Biochemist: An aspartate on one target helix meets both a tyrosine and an arginine of our starting antibody Fv. The target is a NIPSNAP domain-containing protein from Pseudomonadota.

Target: MNHYLIELYTPNAVWQALPIQERQQYLADVGAAMGGLSNLGVELLTLTEIDTAVDQSSHHRFMGIWRFPNQQARDALLTGIQASGWYDYFDHVNAAGTEGDFQQHLDALAKF

Starting Fv: VH: EVTLKESGPALVKPTQTLTLTCTFSGFSMTSYRFVAGWIRQPPGKALEWLANINRLDKKRYNPSLKNRLTISKDTSKNQVVLTMTNMDPVDTATYYCARLLFGVFDVWGQGTMVTVSS VL: DIQMTQSPSSLSASVGDRVTITCLASEDIVIFVAWYQQKPGKAPKLLIYAADTLESGVPSRFSGSGSGTDYTLTISSLQPEDFATYYCQQGRSTHFTFGGGTKVEIK

Predicted complex (target, then binder):
Amino acid sequence: MNHYLIELYTPNAVWQALPIQERQQYLADVGAAMGGLSNLGVELLTLTEIDTAVDQSSHHRFMGIWRFPNQQARDALLTGIQASGWYDYFDHVNAAGTEGDFQQHLDALAKF
Amino acid sequence: EVTLKESGPALVKPTQTLTLTCTFSGFSMTSYRFVAGWIRQPPGKALEWLANINRLDKKRYNPSLKNRLTISKDTSKNQVVLTMTNMDPVDTATYYCARLLFGVFDVWGQGTMVTVSS
Amino acid sequence: DIQMTQSPSSLSASVGDRVTITCLASEDIVIFVAWYQQKPGKAPKLLIYAADTLESGVPSRFSGSGSGTDYTLTISSLQPEDFATYYCQQGRSTHFTFGGGTKVEIK
């Protein structure tokens, strides 16, 4: 069963206080660590800047969308993000879910 | 070329407070890579993590020892300091400082032996 | 706390032997295990992180494997300098814990 993670994030003041060379090196280290997760089936669908012109748009500036073959792979990414210190530099929210069924989803909303 | 060196007393009496200093060389305490930890090892026994501190002064402590430990840093001296109160003979160990990077201790000091006895 | 149970506690081996050391976590640590080598009177040295990734400068005879709760360090052909104590460490939680160690002795 596919698992999904949506990330929304914005660089914070701590990030902006780092020299550009330090920011570049940190992101290179994060990128290298993420390459190690591909063997678990961690799949990056997109990393992009948010289009703020969309109605009901998030106040965050960036988003990532990930797909995983199982919960273990998703939790590997989440653990890696925490270990990297990402949340010290980025205001961040996560939304996690699984592969859905349209009619089951409508039923769940009606019952909520 | 990153090196760490522990310093402190070799002998401490029971109930006294231990103060250990770790001096860093080869990288800046303002770097995102500055995360320093303390680990101890009683003679012939396993390693035990004690505490760590990062460049932003975010601190973590071993829960079983939290009430006895304080970690701090002195950026002007390139130093990290660990204080452990109410020392007991069971605290006799070699104390290591190490760099913590992404949940892993990748560079270690040589360690300093601390004996707690009357 | 996540407990790391390491086995065997000691073993005797000859130069050229294949040596296998195991580490069992009390709960799923995904792949967040590191392995360290420690020689008498010396500090630990990082060998492997993320279960199977060799630290720079570590000989290729060392390898790691595992996922979930079960992890293995393998030395494919034991060398004289490999007689040491080996420790696993979990990095899944911020309350880092180590295995009890495996002493590898000359036969």

Structural biologist: That is target Asp29, modelled against VH Tyr32 and VH Arg33. Numbering runs sequentially along each chain, without an antibody scheme. Every structure and effect on binding here is computed, not measured.

Biochemist: The starting Fv is our reference. VH Arg55, in CDR-H2, only grazes target Val14, Leu18 and Tyr89. Where does Arg55Leu land?

Structural biologist: Below the reference in predicted binding. The variant has no reliable pose, so its contacts can't be read. This edge of the site may prefer a polar side chain, despite its hydrophobic neighbours.

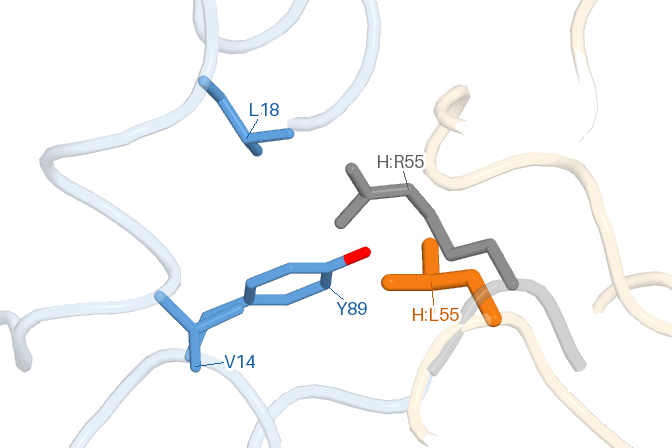
VH Arg55Leu near target Val14, Leu18 and Tyr89, with the old side chain gray, the new one orange and target residues blue. Dashes in these pictures mark polar contacts in a single prediction; only those that persist from model to model count as bonds in the text.

Biochemist: VL Ile31, in CDR-L1, rests against target Leu40. Is Ile31Leu an improvement?

Structural biologist: No, it's predicted to be on par. Leucine also reaches target Leu40, so either isomer seems to supply the hydrophobic contact. Elsewhere, VL Arg92 gains a salt bridge to target Asp75, while VH Ser31 loses its hydrogen bond to target Glu22.

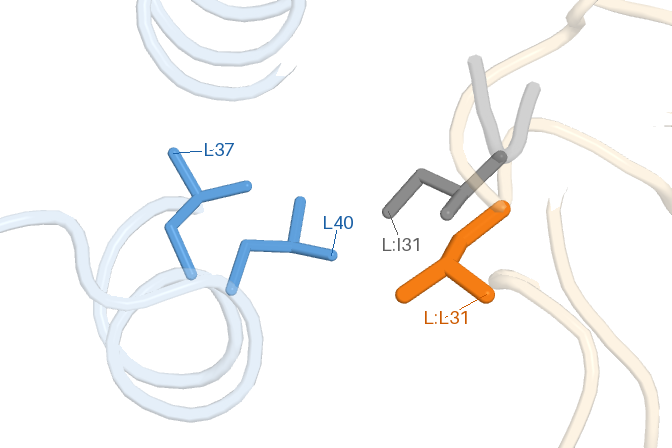
VL Ile31Leu beside target Leu37 and Leu40.

Biochemist: VH Tyr32, in CDR-H1, lies against target Gln25, Tyr26 and Asp29, hydrogen-bonding to Asp29 and, through its backbone, to Glu22. Does Tyr32Phe undermine the reference?

Structural biologist: Yes, predicted binding suffers, and no dependable pose emerges. Phenylalanine keeps the ring but lacks the hydroxyl, which suggests that the bond to target Asp29 helps seat this loop.

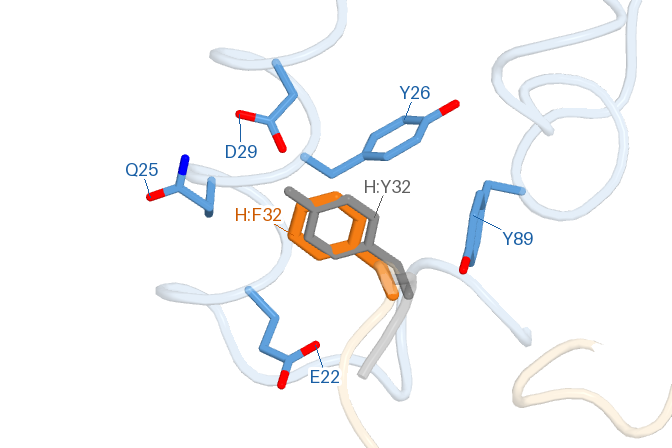
VH Tyr32Phe among target Glu22, Gln25, Tyr26 and Asp29.

Biochemist: VL Val30, in CDR-L1, touches target Ala76. Where does Val30Trp land?

Structural biologist: Level with the reference, as computed. Tryptophan covers target Asp75 and Ala76, and VH Tyr32 and VH Phe102 add packing on target Glu22 and Val30, respectively. However, VL Arg92 loses its hydrogen bond and packing with target Thr79. The extra bulk apparently brings no net benefit.

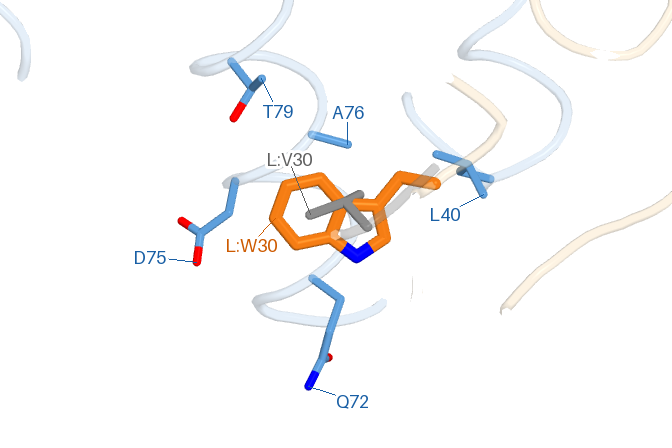
VL Val30Trp with target Gln72, Asp75, Ala76 and Thr79.

Biochemist: Back to VH Arg55 and its glancing contact with target Val14, Leu18 and Tyr89. Is Arg55Tyr an improvement?

Structural biologist: No, it's a large predicted step backward. There is no trustworthy pose to inspect, but a rigid aromatic ring may fit poorly where a flexible polar chain can turn toward water.

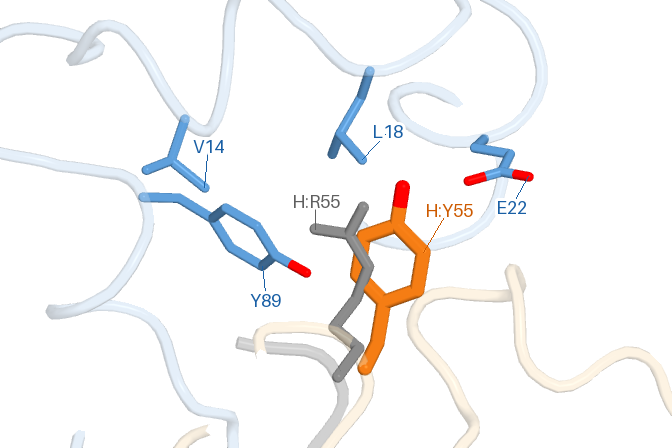
VH Arg55Tyr near target Val14, Leu18, Glu22 and Tyr89.

Biochemist: Does VL Val30Leu undermine what valine does against target Ala76?

Structural biologist: No, it builds on it in the prediction and becomes the reference. Leucine spans target Gln72, Asp75 and Ala76, and its longer, flexible side chain probably follows that helix well. VH Tyr32 also adds packing on target Glu22. The gain comes even though VH Ser31 loses its bond to target Glu22, and VL Arg92 its bond and packing with target Thr79.

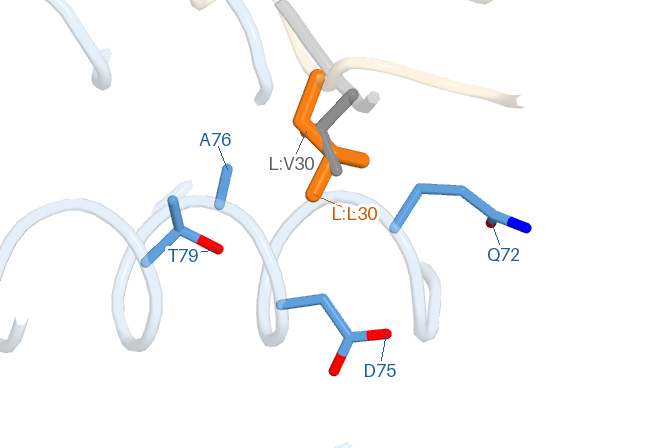
VL Val30Leu alongside target Gln72, Asp75, Ala76 and Thr79.

Biochemist: VH Leu101, in CDR-H3, has no consistent target contact. Where does Leu101His land?

Structural biologist: Above the reference in predicted binding, so it carries forward. Histidine packs against target Asp29, and a polar ring plausibly suits that carboxylate better than a hydrocarbon does. VH Ser31 regains its bond to target Glu22 and VH Phe102 reaches target Tyr26, so part of the benefit may be indirect.

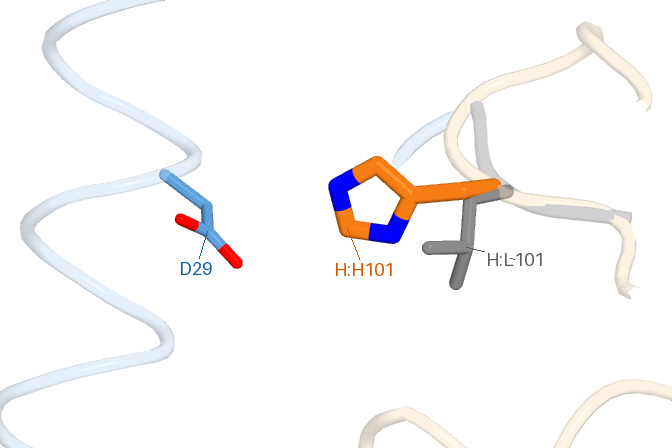
VH Leu101His next to target Asp29.

Biochemist: VH Leu56, in CDR-H2, sits against target Val14 and Asp88. Is Leu56Ile an improvement?

Structural biologist: No, its computed binding is comparable. Isoleucine keeps both contacts, as one might expect from its similar size and hydrophobicity. VH His101 loses its packing on target Asp29, so that contact alone may not explain the histidine's benefit.

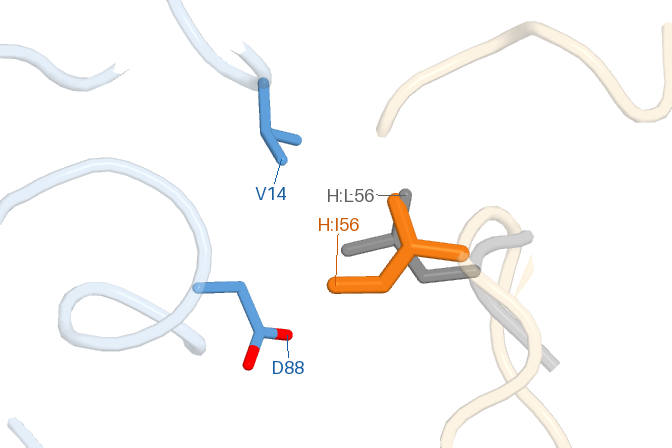
VH Leu56Ile with target Val14 and Asp88.

Biochemist: VH Ala36, in CDR-H1, makes no lasting contact with the target. Does Ala36Ile undermine the reference?

Structural biologist: No, it improves predicted binding and becomes the new reference. Isoleucine has no consistent target contact either, so the contacts don't explain the gain. A larger hydrophobic side chain might support the loops from within the Fv, but that is conjecture.

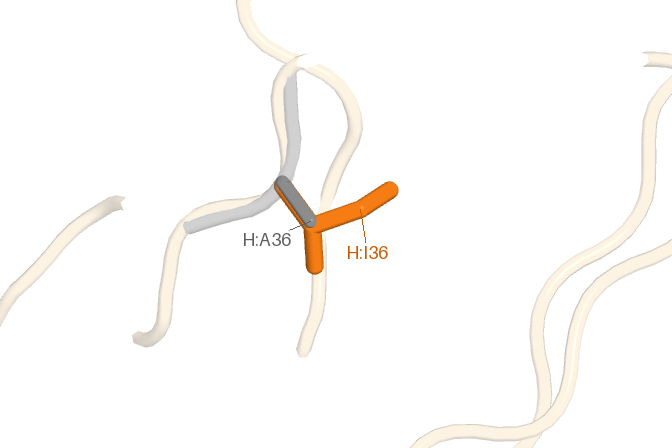
VH Ala36Ile, with no target residue close enough to draw.

Biochemist: VH Arg60, in CDR-H2, just brushes target Gln82. Where does Arg60Ser land?

Structural biologist: On par, by prediction, so arginine stays. Serine gives up even that faint contact, suggesting that neither length nor charge contributes much here.

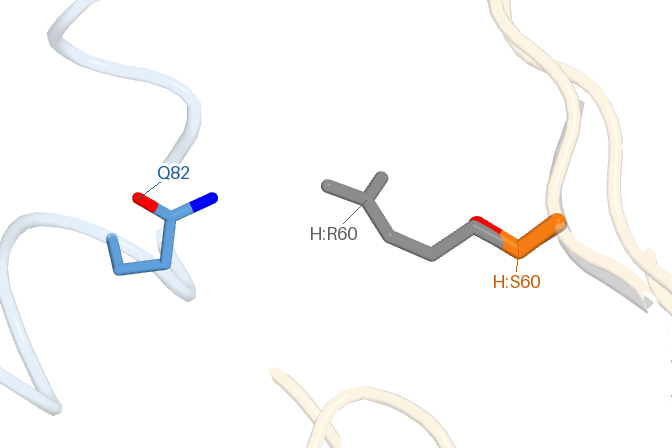
VH Arg60Ser near target Gln82.

Biochemist: VL Leu30 currently covers target Gln72, Asp75 and Ala76. Is the reverse mutation, Leu30Val, an improvement in this background?

Structural biologist: No, it's a predicted step backward. Valine touches target Gln72 and Ala76 but misses Asp75, and a restored hydrogen bond from VL Arg92 to target Thr79 doesn't compensate. Of the side chains tried here, only leucine covers that whole patch, which probably accounts for its advantage.

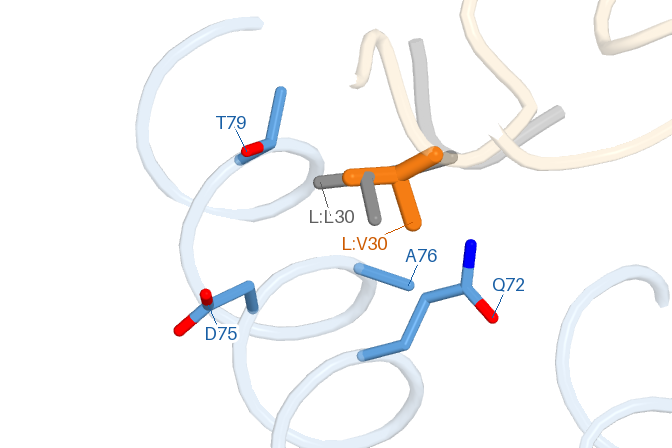
VL Leu30Val beside target Gln72, Asp75, Ala76 and Thr79.

Biochemist: VH Arg55 still skims target Val14, Leu18 and Tyr89. Does Arg55Asn undermine the reference?

Structural biologist: No, it's expected to keep pace, though it isn't carried forward. Asparagine hydrogen-bonds to target Tyr89, while VH Tyr32 adds packing there and a bond to the backbone of target Gln25. Given how leucine and tyrosine fare in the starting background, I infer that the charge is dispensable but a strongly polar side chain matters.

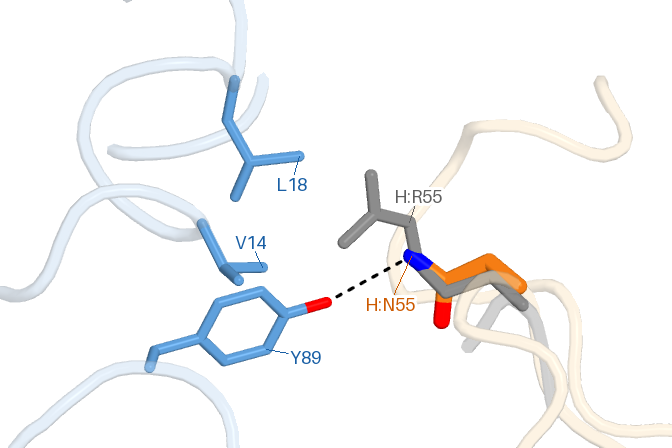
VH Arg55Asn with target Val14, Leu18 and Tyr89.

Biochemist: VL Gly91, in CDR-L3, scarcely reaches target Thr79. Where does Gly91His land?

Structural biologist: About level in predicted binding. Histidine's contact with target Thr79 is just as faint, and VL Phe32 loses its packing on target Gly80. The added ring seems to find nothing useful to hold.

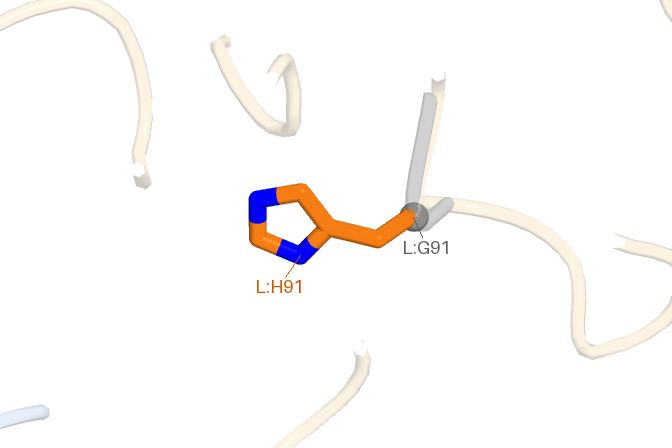
VL Gly91His, with no target residue within drawing range.

Biochemist: VH Arg33, in CDR-H1, forms a salt bridge with target Asp29 in the starting Fv, but now only grazes target Gln25 and Asp29. Is Arg33Lys an improvement?

Structural biologist: No, the prediction puts it on par. Lysine makes the same light contacts, and VH Tyr32 gains a bond to the backbone of target Gln25. Arginine's particular shape seems unnecessary, although this swap leaves the need for a positive charge untested.

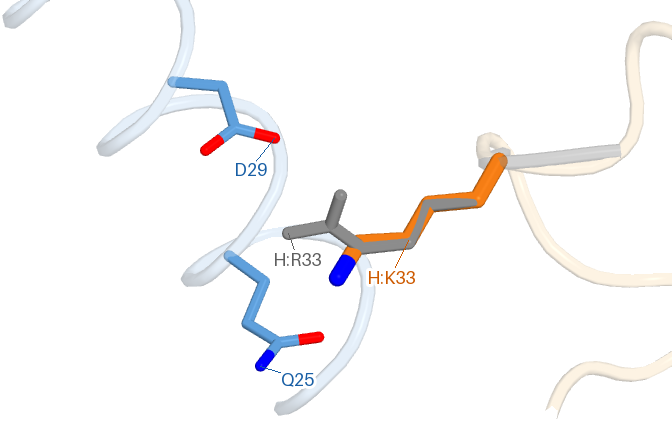
VH Arg33Lys near target Gln25 and Asp29.

Biochemist: Does VH Leu56Arg undermine what leucine does against target Val14 and Asp88?

Structural biologist: Yes, modelled binding is weaker. Arginine touches both residues, so the contacts alone don't explain the drop. It forms no salt bridge with target Asp88, which already pairs with VH Lys58. Partly burying an unpaired charge may carry a cost that leucine and isoleucine avoid.

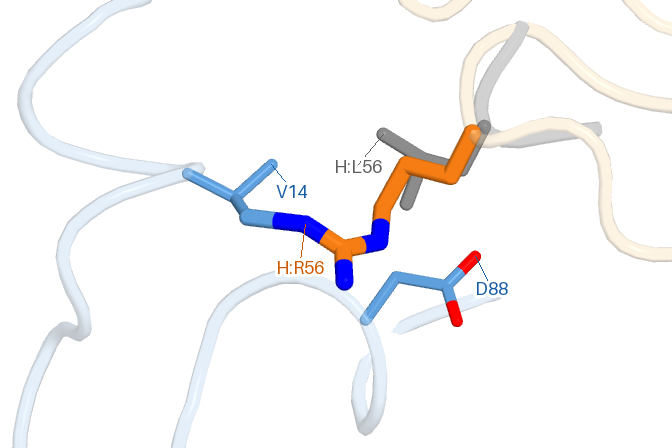
VH Leu56Arg beside target Val14 and Asp88.

Biochemist: VL Phe32, in CDR-L1, lies across target Ala76, Thr79 and Gly80. Where does Phe32Tyr land?

Structural biologist: Alongside the reference, as predicted. Tyrosine keeps that packing and adds hydrogen bonds to the backbone of target Ala76 and Gly80. The ring probably does the work over these small residues, while the new bonds may only repay the hydroxyl's lost contact with water.

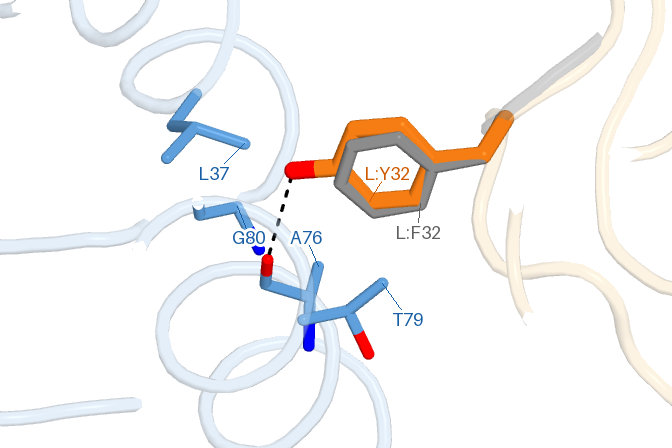
VL Phe32Tyr with target Leu37, Ala76, Thr79 and Gly80.

Biochemist: VL Arg92, in CDR-L3, now has only marginal contact with target Asp75 and Thr79. Is Arg92Tyr an improvement?

Structural biologist: No, predicted binding falls. Tyrosine does pack against target Thr79, so the contacts offer no clear cause. Losing a positive charge near target Asp75 may cost more than the ring returns.

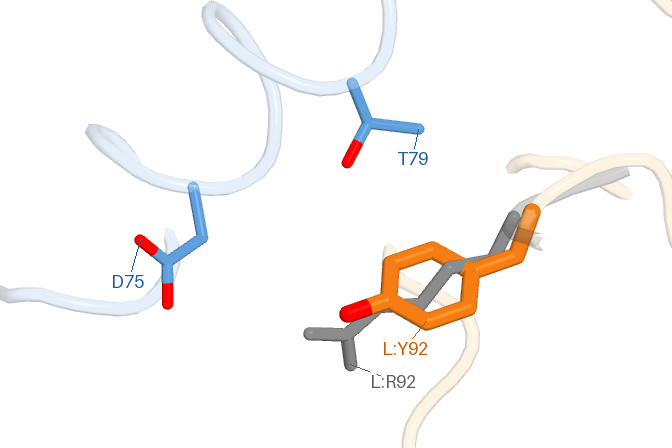
VL Arg92Tyr near target Asp75 and Thr79.

Biochemist: Which design is best overall?

Structural biologist: The one carrying VL Val30Leu + VH Leu101His + VH Ala36Ile. It has a confidently modelled interface and ranks far above the start in predicted binding.

Its sequence: VH: EVTLKESGPALVKPTQTLTLTCTFSGFSMTSYRFVIGWIRQPPGKALEWLANINRLDKKRYNPSLKNRLTISKDTSKNQVVLTMTNMDPVDTATYYCARLHFGVFDVWGQGTMVTVSS VL: DIQMTQSPSSLSASVGDRVTITCLASEDILIFVAWYQQKPGKAPKLLIYAADTLESGVPSRFSGSGSGTDYTLTISSLQPEDFATYYCQQGRSTHFTFGGGTKVEIK

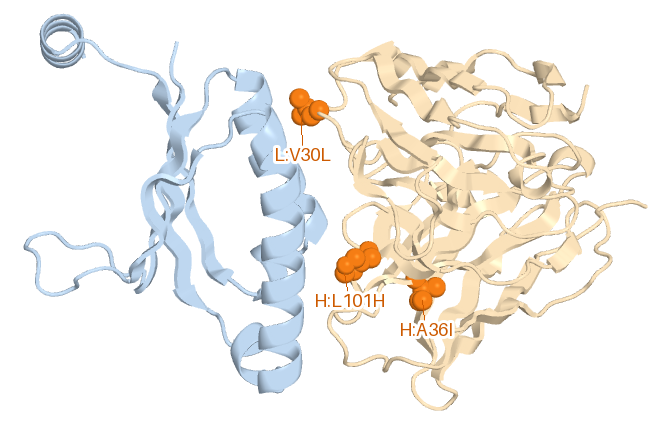
The whole final complex, with the target pale blue, the binder pale orange and side chains that differ from the start as orange spheres.

Biochemist: So what does this target want from a binder?

Structural biologist: The predictions favor rings around target Asp29: VH Tyr32 with its hydroxyl, a polar VH His101, and VH Phe102 spreading over target Tyr26, Asp29, Val30, Ala33 and Ser84. VH Ser31 bonds to target Glu22 nearby. At target Asp88, they favor a hydrogen bond from VH Asn54 and a salt bridge from VH Lys58, with leucine or isoleucine at VH 56 also covering target Val14.

From VL, they favor fitted hydrophobic packing: leucine at 30 along target Gln72, Asp75 and Ala76, isoleucine or leucine at 31 against target Leu40, and phenylalanine or tyrosine at 32 over target Ala76, Thr79 and Gly80. Away from direct contact, they prefer isoleucine to alanine at VH 36.

They disfavor removing the hydroxyl of VH Tyr32, placing leucine or tyrosine at VH 55 or arginine at VH 56, shortening VL Leu30 to valine, and replacing VL Arg92 with tyrosine. An extra hydrogen bond or a larger side chain does not by itself promise better predicted binding.